The site on this GNAT family N-acetyltransferase posed a mixed chemical problem. Aromatic rings, prolines and aliphatic side chains lay among histidines, charged residues and exposed backbone, so a binder had to cover nonpolar surface without burying polar groups unpartnered. Every structure and binding effect described here was computed, not measured.

The target sequence: MSEIKPVSLLERRRFALEDDGMIIGAAHFRDFEGATGIERIFFHTTVDEEYGGQGLASTMVKFALENTIASGAKIVAVCPYVKNYVAKHREYDQHLVQPTKAHLDILPRD

The starting design, an 86-residue minibinder: GYYLPYYDGDAFNRLYQRFLRAARRMSDRELRRFMERAIAEFFRRNGRRVRVYAERISRYGLWYVYIYDEYGRKIDGFYLLTDYYQ

Predicted complex (target, then binder):
Amino acid sequence: MSEIKPVSLLERRRFALEDDGMIIGAAHFRDFEGATGIERIFFHTTVDEEYGGQGLASTMVKFALENTIASGAKIVAVCPYVKNYVAKHREYDQHLVQPTKAHLDILPRD
Amino acid sequence: GYYLPYYDGDAFNRLYQRFLRAARRMSDRELRRFMERAIAEFFRRNGRRVRVYAERISRYGLWYVYIYDEYGRKIDGFYLLTDYYQ
């Protein structure tokens, strides 16, 4: 049985893939306070190259989006991975907010 | 709206990670050309001929990528953040 599982690392503003205690991928986010609540901006998705081709990024992103919805936040799909993912999985449509300049302005600057 | 050809998101994400590594070594002009060529080739291998245009929209490594079909119609656009290493 694989021990690779998605985990929440909210204090580090990411959802991650964990393999036997090691972080091998992450979906990074920043939370924007919109008019009707938190809008969670997913802007950077990585899986370590050695782990590629196993469907792990989709597992992590599914976990991330479901946890985001459960927390009452909306999804802002800035990174191409999450954008493509929600385009294929239309059950998320009612939870999407389109990226705006205000969202982009709070992304990391280094 | 816009219509992006269906493609393998995992494969595209591996390409994105190559851009992250390249951004450490390339000038903006070099990185732009690399991304434009590599993204066009990615879609070509997935059965879709596109023209790709990348524009840096912040000094901190945020890019917007335009995808045009063979008729000059914009069919997608997306953001890439290349200067983030956390």

Each variant was built on the best design so far, and its substitutions were carried forward only where stated.

## Asn13 to Tyr

Asn13, in the binder's first helix, hydrogen-bonded to the backbone of target Thr45 and rested against Tyr81. Changing it to Tyr left a far weaker predicted binder. The model found no reliable binding position, perhaps because a large, rigid ring could not fit so near the target's backbone.

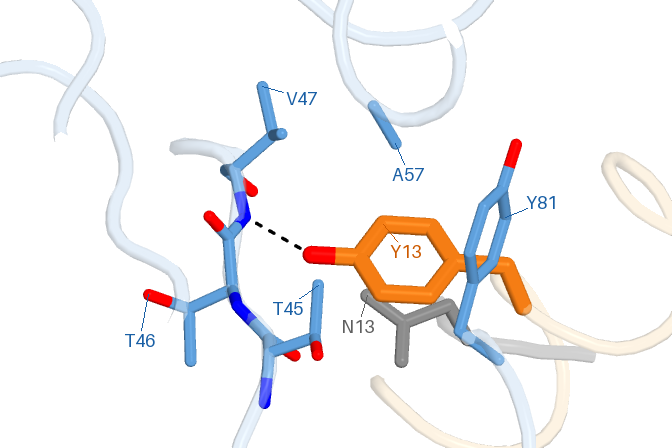
Asn13 to Tyr, with the old side chain gray, the new one orange, and target Thr45, Thr46, Val47, Ala57 and Tyr81 blue. In every panel, a dashed line is a polar contact in that particular model; only those that persist from model to model count as bonds in the text.

## Arg14 to Tyr, Arg21 to Phe, Asp83 to Val

In the binder's first helix, Arg14 grazed target Gly52 and Gly53, and Arg21 grazed target Glu49; loop residue Asp83 just reached target Asp110. When these became Tyr, Phe and Val, respectively, predicted binding was greatly weakened. Tyr14 lay against target Glu49 and Val83 against Asp110, while Phe21 had no lasting partner and binder Asn13 lost its hydrogen bond to Thr45. The helix may have been unseated, though no single substitution could be blamed.

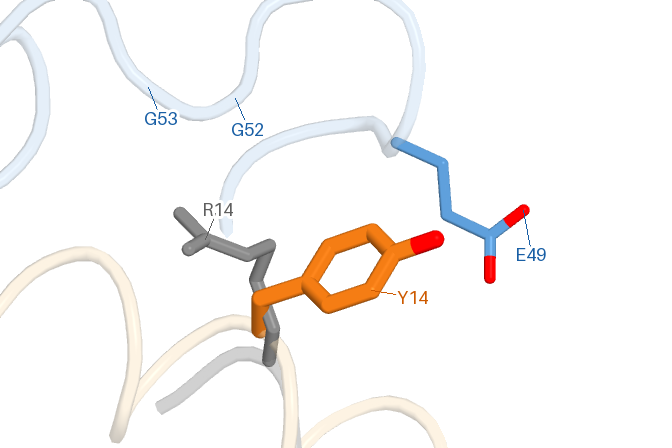
Arg14 to Tyr, with target Glu49, Gly52 and Gly53.

## Tyr7 to Asn

Binder loop residue Tyr7 leaned on target Asn84 and made a backbone hydrogen bond to Lys88. Relative to the starting design, Tyr7 to Asn sharply weakened the modelled association. Asn7 only brushed Lys88, while binder Asp10 and Asn13 left target Tyr81 and bonded to the backbone of Gly53 and Val47, respectively. The ring had probably helped hold the neighbouring helix in register.

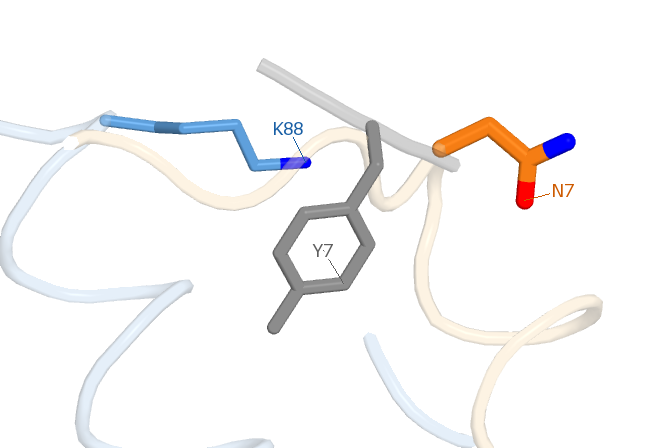
Tyr7 to Asn near target Lys88, with the old binder laid onto the new pose.

## Asp76 to Phe

Asp76, on the binder's third strand, formed a salt bridge with target Lys83. The Phe variant seemed, in the model, to bind much less strongly than the starting design. No convincing complex emerged, plausibly because the lysine had lost its countercharge and faced a bulky ring instead.

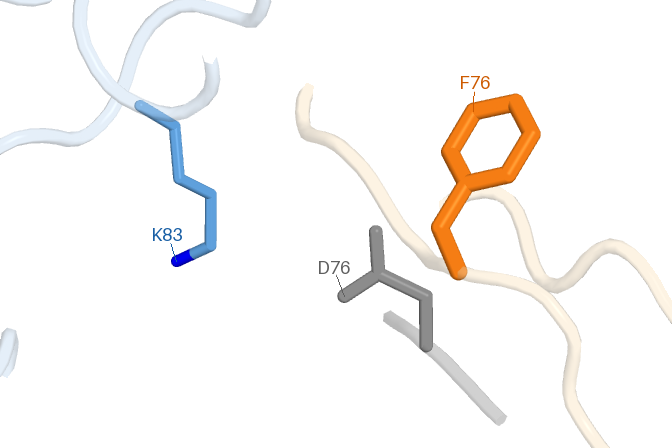
Asp76 to Phe, with target Lys83.

## Asn13 to Gln, Arg14 to Asn, Leu62 to Glu

Binder Asn13 met target Thr45 and Tyr81, binder Arg14 skimmed Gly52 and Gly53, and Leu62, on the binder's second strand, touched target Leu104. Substituting Gln, Asn and Glu, respectively, left a much poorer predicted binder, with no dependable pose. Placing a carboxylate against leucine or lengthening the hydrogen-bonding amide could have been costly, but the effects were not separated.

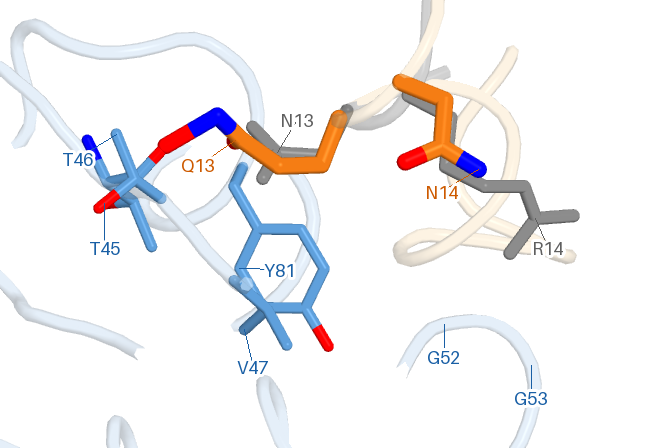
Asn13 to Gln and Arg14 to Asn, with target Thr45, Gly52, Gly53 and Tyr81.

## Asp83 to Asn

Binder loop residue Asp83 made only glancing contact with target Asp110. When Asn was introduced here, predicted binding improved, and this variant became the best design so far. Asn83 touched Asp110 just as lightly, so the contacts did not explain the gain. Relief of repulsion between neighbouring carboxylates was a reasonable inference, since the amide kept the shape and removed the charge.

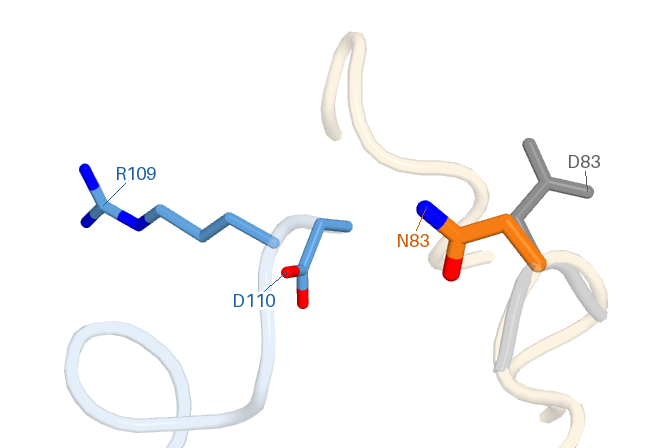
Asp83 to Asn, with target Arg109 and Asp110.

## Tyr60 to Gly

Tyr60, in a binder loop, lay against target Arg109. Relative to the best design so far, Tyr60 to Gly scarcely altered the computed association and was not kept. Gly60 merely skirted target Pro108, Arg109 and Asp110, suggesting that the ring's contact with this loop had been worth little.

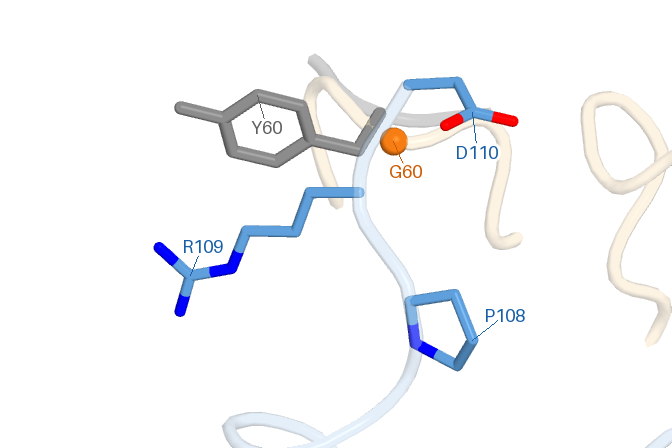
Tyr60 to Gly, with target Pro108, Arg109 and Asp110.

## Tyr6 to Asn, Asp10 to Glu, Leu62 to Val

Binder loop residue Tyr6 touched target Lys88, Asp10 in the first helix hydrogen-bonded to target Tyr81, and Leu62 met target Leu104. The variant with Asn, Glu and Val at these positions appeared, by prediction, to bind far less strongly than the best design so far. Asn6 and Val62 kept the old partners, but Glu10 turned to target Gly52 and the Gly53 backbone, and binder Gln17 lost its hydrogen bond to Val47. The longer acid may have displaced the helix, although it was never tested alone.

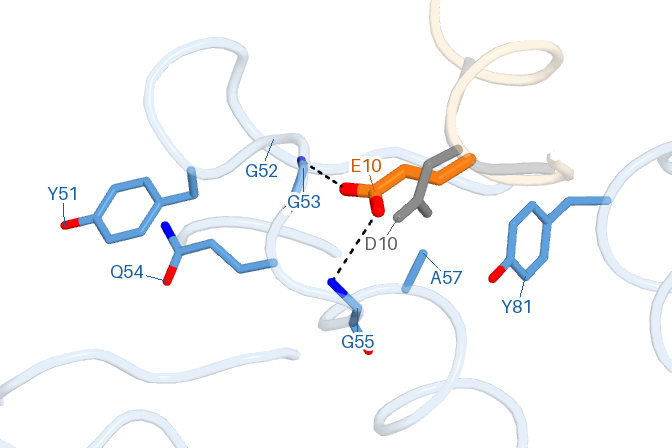
Asp10 to Glu, with target residues including Gly52, Gly53 and Tyr81.

## Tyr84 to Leu

Binder loop residue Tyr84 nestled among target His28, Phe43, His44 and Pro108, hydrogen-bonding to His28. Tyr84 to Leu left the binder far weaker in the prediction, and it could no longer be placed with confidence. Leucine offered neither a flat ring nor a hydroxyl, so hydrophobicity alone apparently did not satisfy this aromatic cluster.

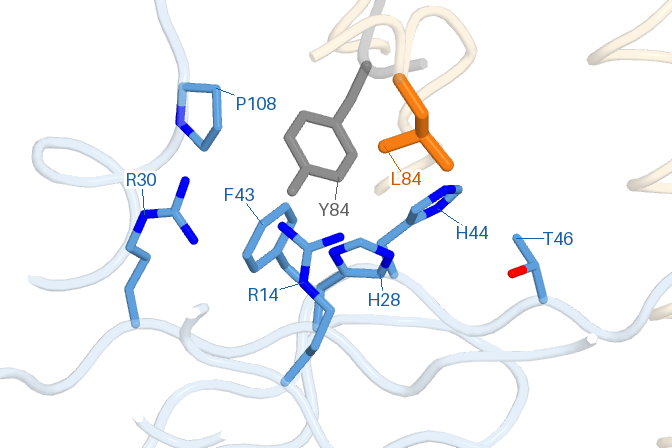
Tyr84 to Leu, with target residues including His28, Phe43, His44 and Pro108.

## Asn13 to Met

Binder Asn13 still bonded to the target's Thr45 backbone and touched Tyr81. When Met replaced it, modelled binding improved, and the substitution joined Asn83 in the best design so far. Met13 spread across target Thr45, Thr46, Val47 and Tyr81, and binder Arg21 gained a salt bridge with Glu49. A flexible, unbranched chain could probably fill space that tyrosine could not fit, more than repaying the lost hydrogen bond.

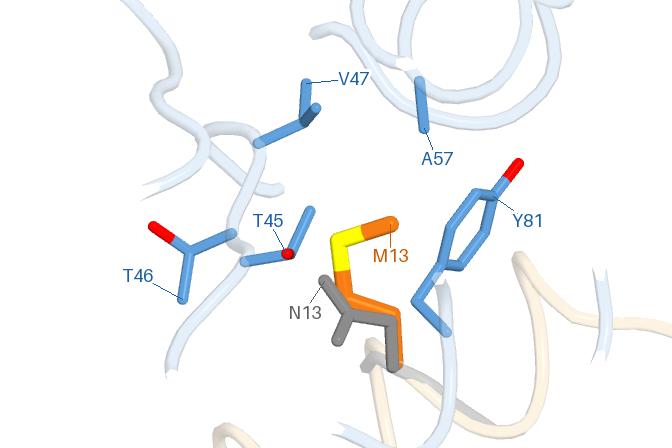
Asn13 to Met, with target Thr45, Thr46, Val47, Ala57 and Tyr81.

## Gly9 to Ala

Gly9, in the binder's first helix, lay just within reach of target Tyr81, Asn84 and Lys88. Compared with the best design so far, Gly9 to Ala made little difference to the predicted association and was dropped. The methyl group settled against Tyr81 and Asn84, but binder Tyr7 lost a backbone hydrogen bond it had by then formed with Asn84, so gain and loss may have cancelled.

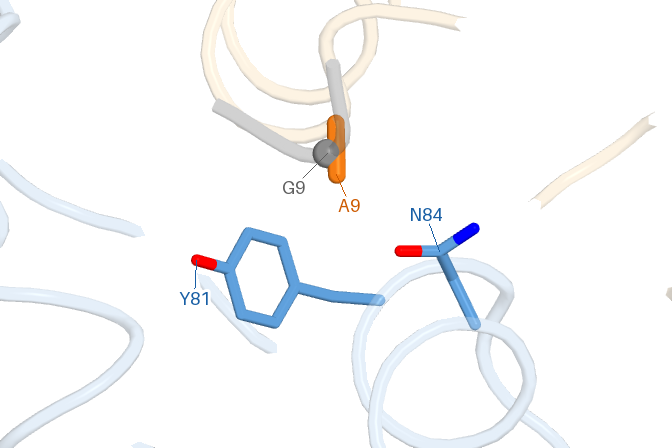
Gly9 to Ala, with target Tyr81 and Asn84.

## Asp10 to Pro, Gln17 to Glu, Phe78 to Arg

Binder Asp10 bonded to target Tyr81, Gln17 further along the helix engaged target Thr46 and the Val47 backbone, and third-strand Phe78 covered target Pro80 and Lys83. With Pro, Glu and Arg in their places, the variant seemed in the calculation to bind much less strongly than the best design so far. No trustworthy pose remained. Any substitution could have contributed: proline could not bond like aspartate, glutamate lacked the amide's hydrogen-bond donor, and arginine brought positive charge toward Lys83.

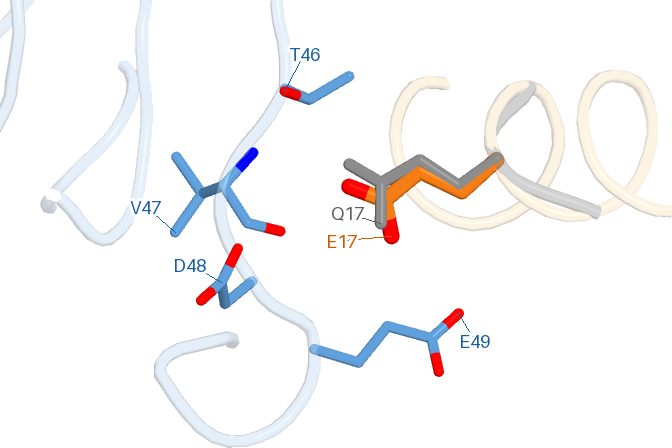
Gln17 to Glu, with target Thr46, Val47, Asp48 and Glu49, and the variant laid onto the earlier design's pose.

## Tyr16 to His

Tyr16, in the binder's first helix, both pressed against and hydrogen-bonded to target His44. Tyr16 to His produced a far weaker predicted binder. His16 hardly reached His44 and binder Gln17 lost its packing against Thr46, although binder Tyr60 picked up Asp110. The smaller ring was probably too short to span the gap.

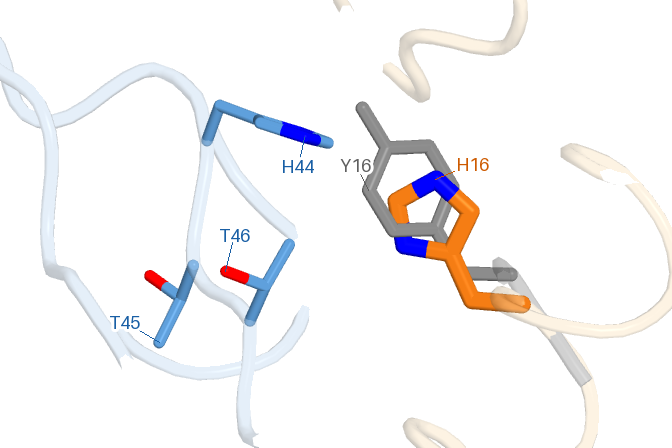
Tyr16 to His, with target His44, Thr45 and Thr46.

## Arg21 to Ser

Binder Arg21 now formed a salt bridge from the first helix to target Glu49. When Ser was introduced, computed binding was essentially unchanged, and Arg stayed. Ser21 had no persistent target contact. The bridge was presumably worth little, as often happens when water competes for both charges.

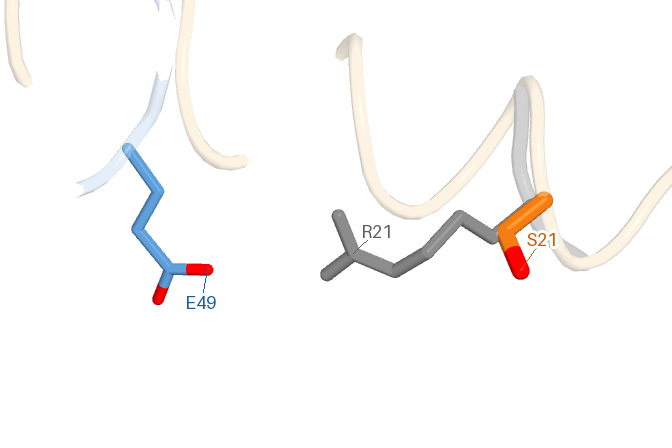
Arg21 to Ser, with target Glu49.

## Met13 to Ser

Binder Met13 lay across target Thr45, Thr46, Val47 and Tyr81. Relative to the best design so far, Met13 to Ser greatly weakened the predicted association. Ser13 found no stable partner, and binder Tyr6, Tyr7 and Asp10 lost interactions with target Lys88, Asn84 and Tyr81, respectively, while binder Tyr3 and Leu4 engaged that target helix. Methionine had likely anchored this whole end of the interface.

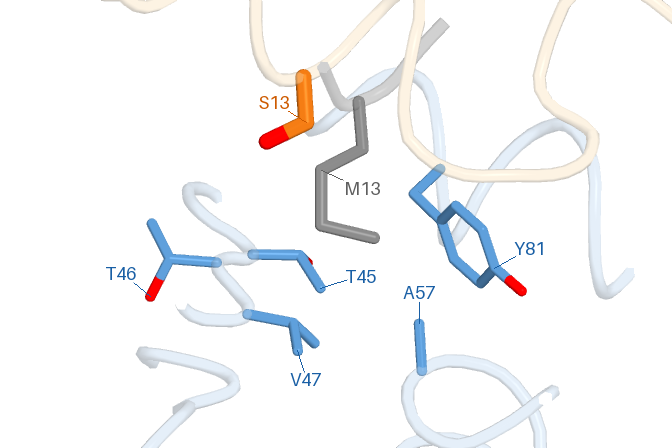
Met13 to Ser, with target Thr45, Thr46, Val47, Ala57 and Tyr81.

## Glu55 to Arg, Tyr60 to Pro, Phe78 to Met

Glu55, on the binder's first strand, had no regular target contact; Tyr60 touched target Arg109, and Phe78 touched target Pro80 and Lys83. The variant carrying Arg, Pro and Met appeared in the model to bind more strongly than the best design so far, and replaced it. Neither Arg55 nor Pro60 held a target contact, and Met78 retained only Pro80. Binder Arg59, however, now hydrogen-bonded to the target's Pro108 backbone and lay against Arg109 despite their like charges. Proline may have reshaped the loop, but no substitution could be credited individually.

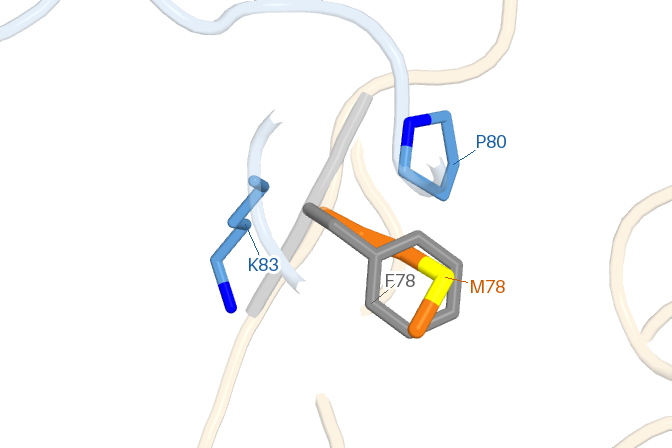
Phe78 to Met, with target Pro80 and Lys83.

## Tyr7 to Thr, Arg21 to His, Tyr79 to Leu

Binder Tyr7 engaged target Asn84, Arg21 paired with target Glu49, and third-strand Tyr79 covered target Val78, Pro99 and Leu104. Changing them to Thr, His and Leu left a much weaker modelled binder. Thr7 only grazed Asn84, His21 lost Glu49, Leu79 missed Pro99, and binder Arg59 no longer rested on Arg109. Since the salt bridge had seemed dispensable, the missing tyrosine rings were the likelier causes.

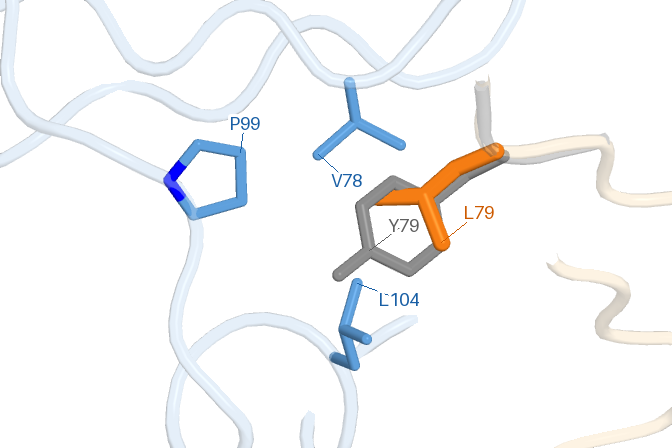
Tyr79 to Leu, with target Val78, Pro99 and Leu104.

## Tyr6 to Phe

Binder loop residue Tyr6 lay against target Ala87 and Lys88 and hydrogen-bonded to the Ala87 backbone. When Phe took its place, predicted binding stayed about the same, and Tyr was retained. Phe6 made no sustained contact, suggesting that these interactions had contributed little.

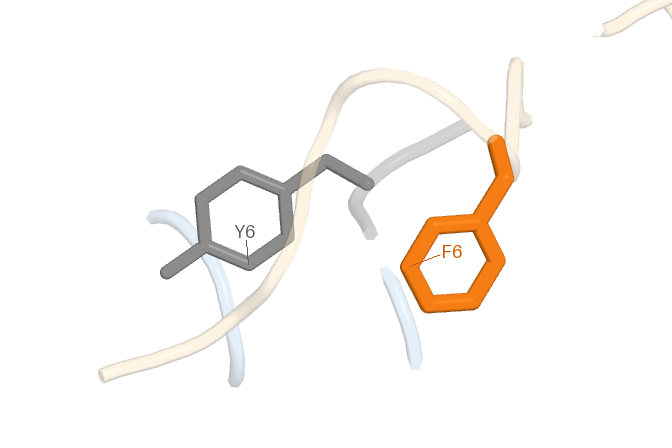
Tyr6 to Phe, with the old binder laid onto the new pose and no target residue close enough to draw.

## Arg14 to Lys

Arg14, in the binder's first helix, now just brushed target Glu49. Relative to the best design so far, Arg14 to Lys did not appreciably alter the computed association and was not adopted. Lys14 brushed Glu49 likewise, while binder Met13 lost a contact with target Ala57. Another long, positive side chain apparently served equally well.

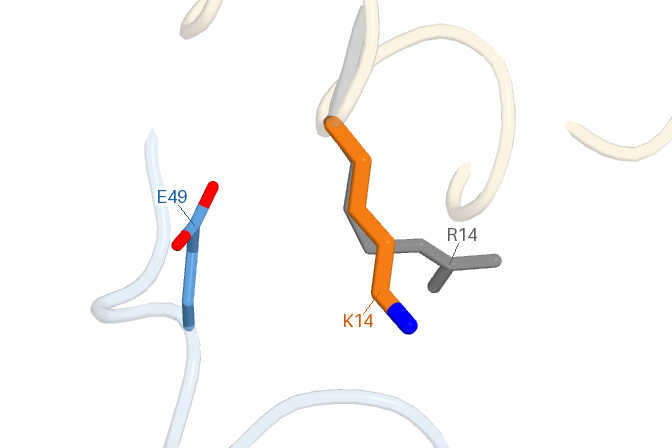
Arg14 to Lys, with target Glu49.

## The resulting design

The best design overall carried Asn13 to Met, Glu55 to Arg, Tyr60 to Pro, Phe78 to Met and Asp83 to Asn. It was predicted to bind far better than the start, with a confidently modelled interface.

Its sequence: GYYLPYYDGDAFMRLYQRFLRAARRMSDRELRRFMERAIAEFFRRNGRRVRVYARRISRPGLWYVYIYDEYGRKIDGMYLLTNYYQ

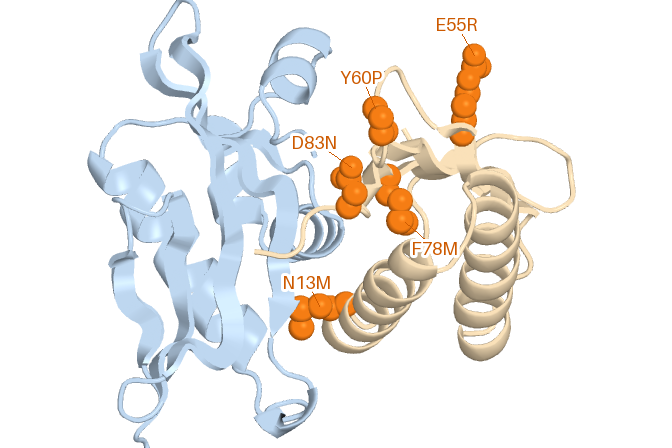
The whole final complex, with the target pale blue, the binder pale orange, and side chains that differ from the start as orange spheres.

## What this target wanted

The predictions favored a flexible, nonpolar side chain at binder position 13, against target Thr45 to Val47 and Tyr81; Met outperformed Asn, whereas Tyr and Ser fared far worse. They favored keeping binder Tyr7 against target Asn84, Tyr16 against His44, and Tyr84 among His28, Phe43 and His44. They also preferred acidic binder Asp76 opposite target Lys83, but neutral binder Asn83 near target Asp110.

Less certainly, because the substitutions came in groups, they supported keeping binder Asp10, Gln17, Leu62 and Tyr79, and adopting Arg55, Pro60 and Met78 together. Binder positions 6, 9, 14, 21 and 60 each tolerated the single substitution tried. What the predictions argued against was shrinking the anchoring tyrosines, emptying or overfilling the space at position 13, and trading the Lys83 salt bridge for hydrophobic bulk.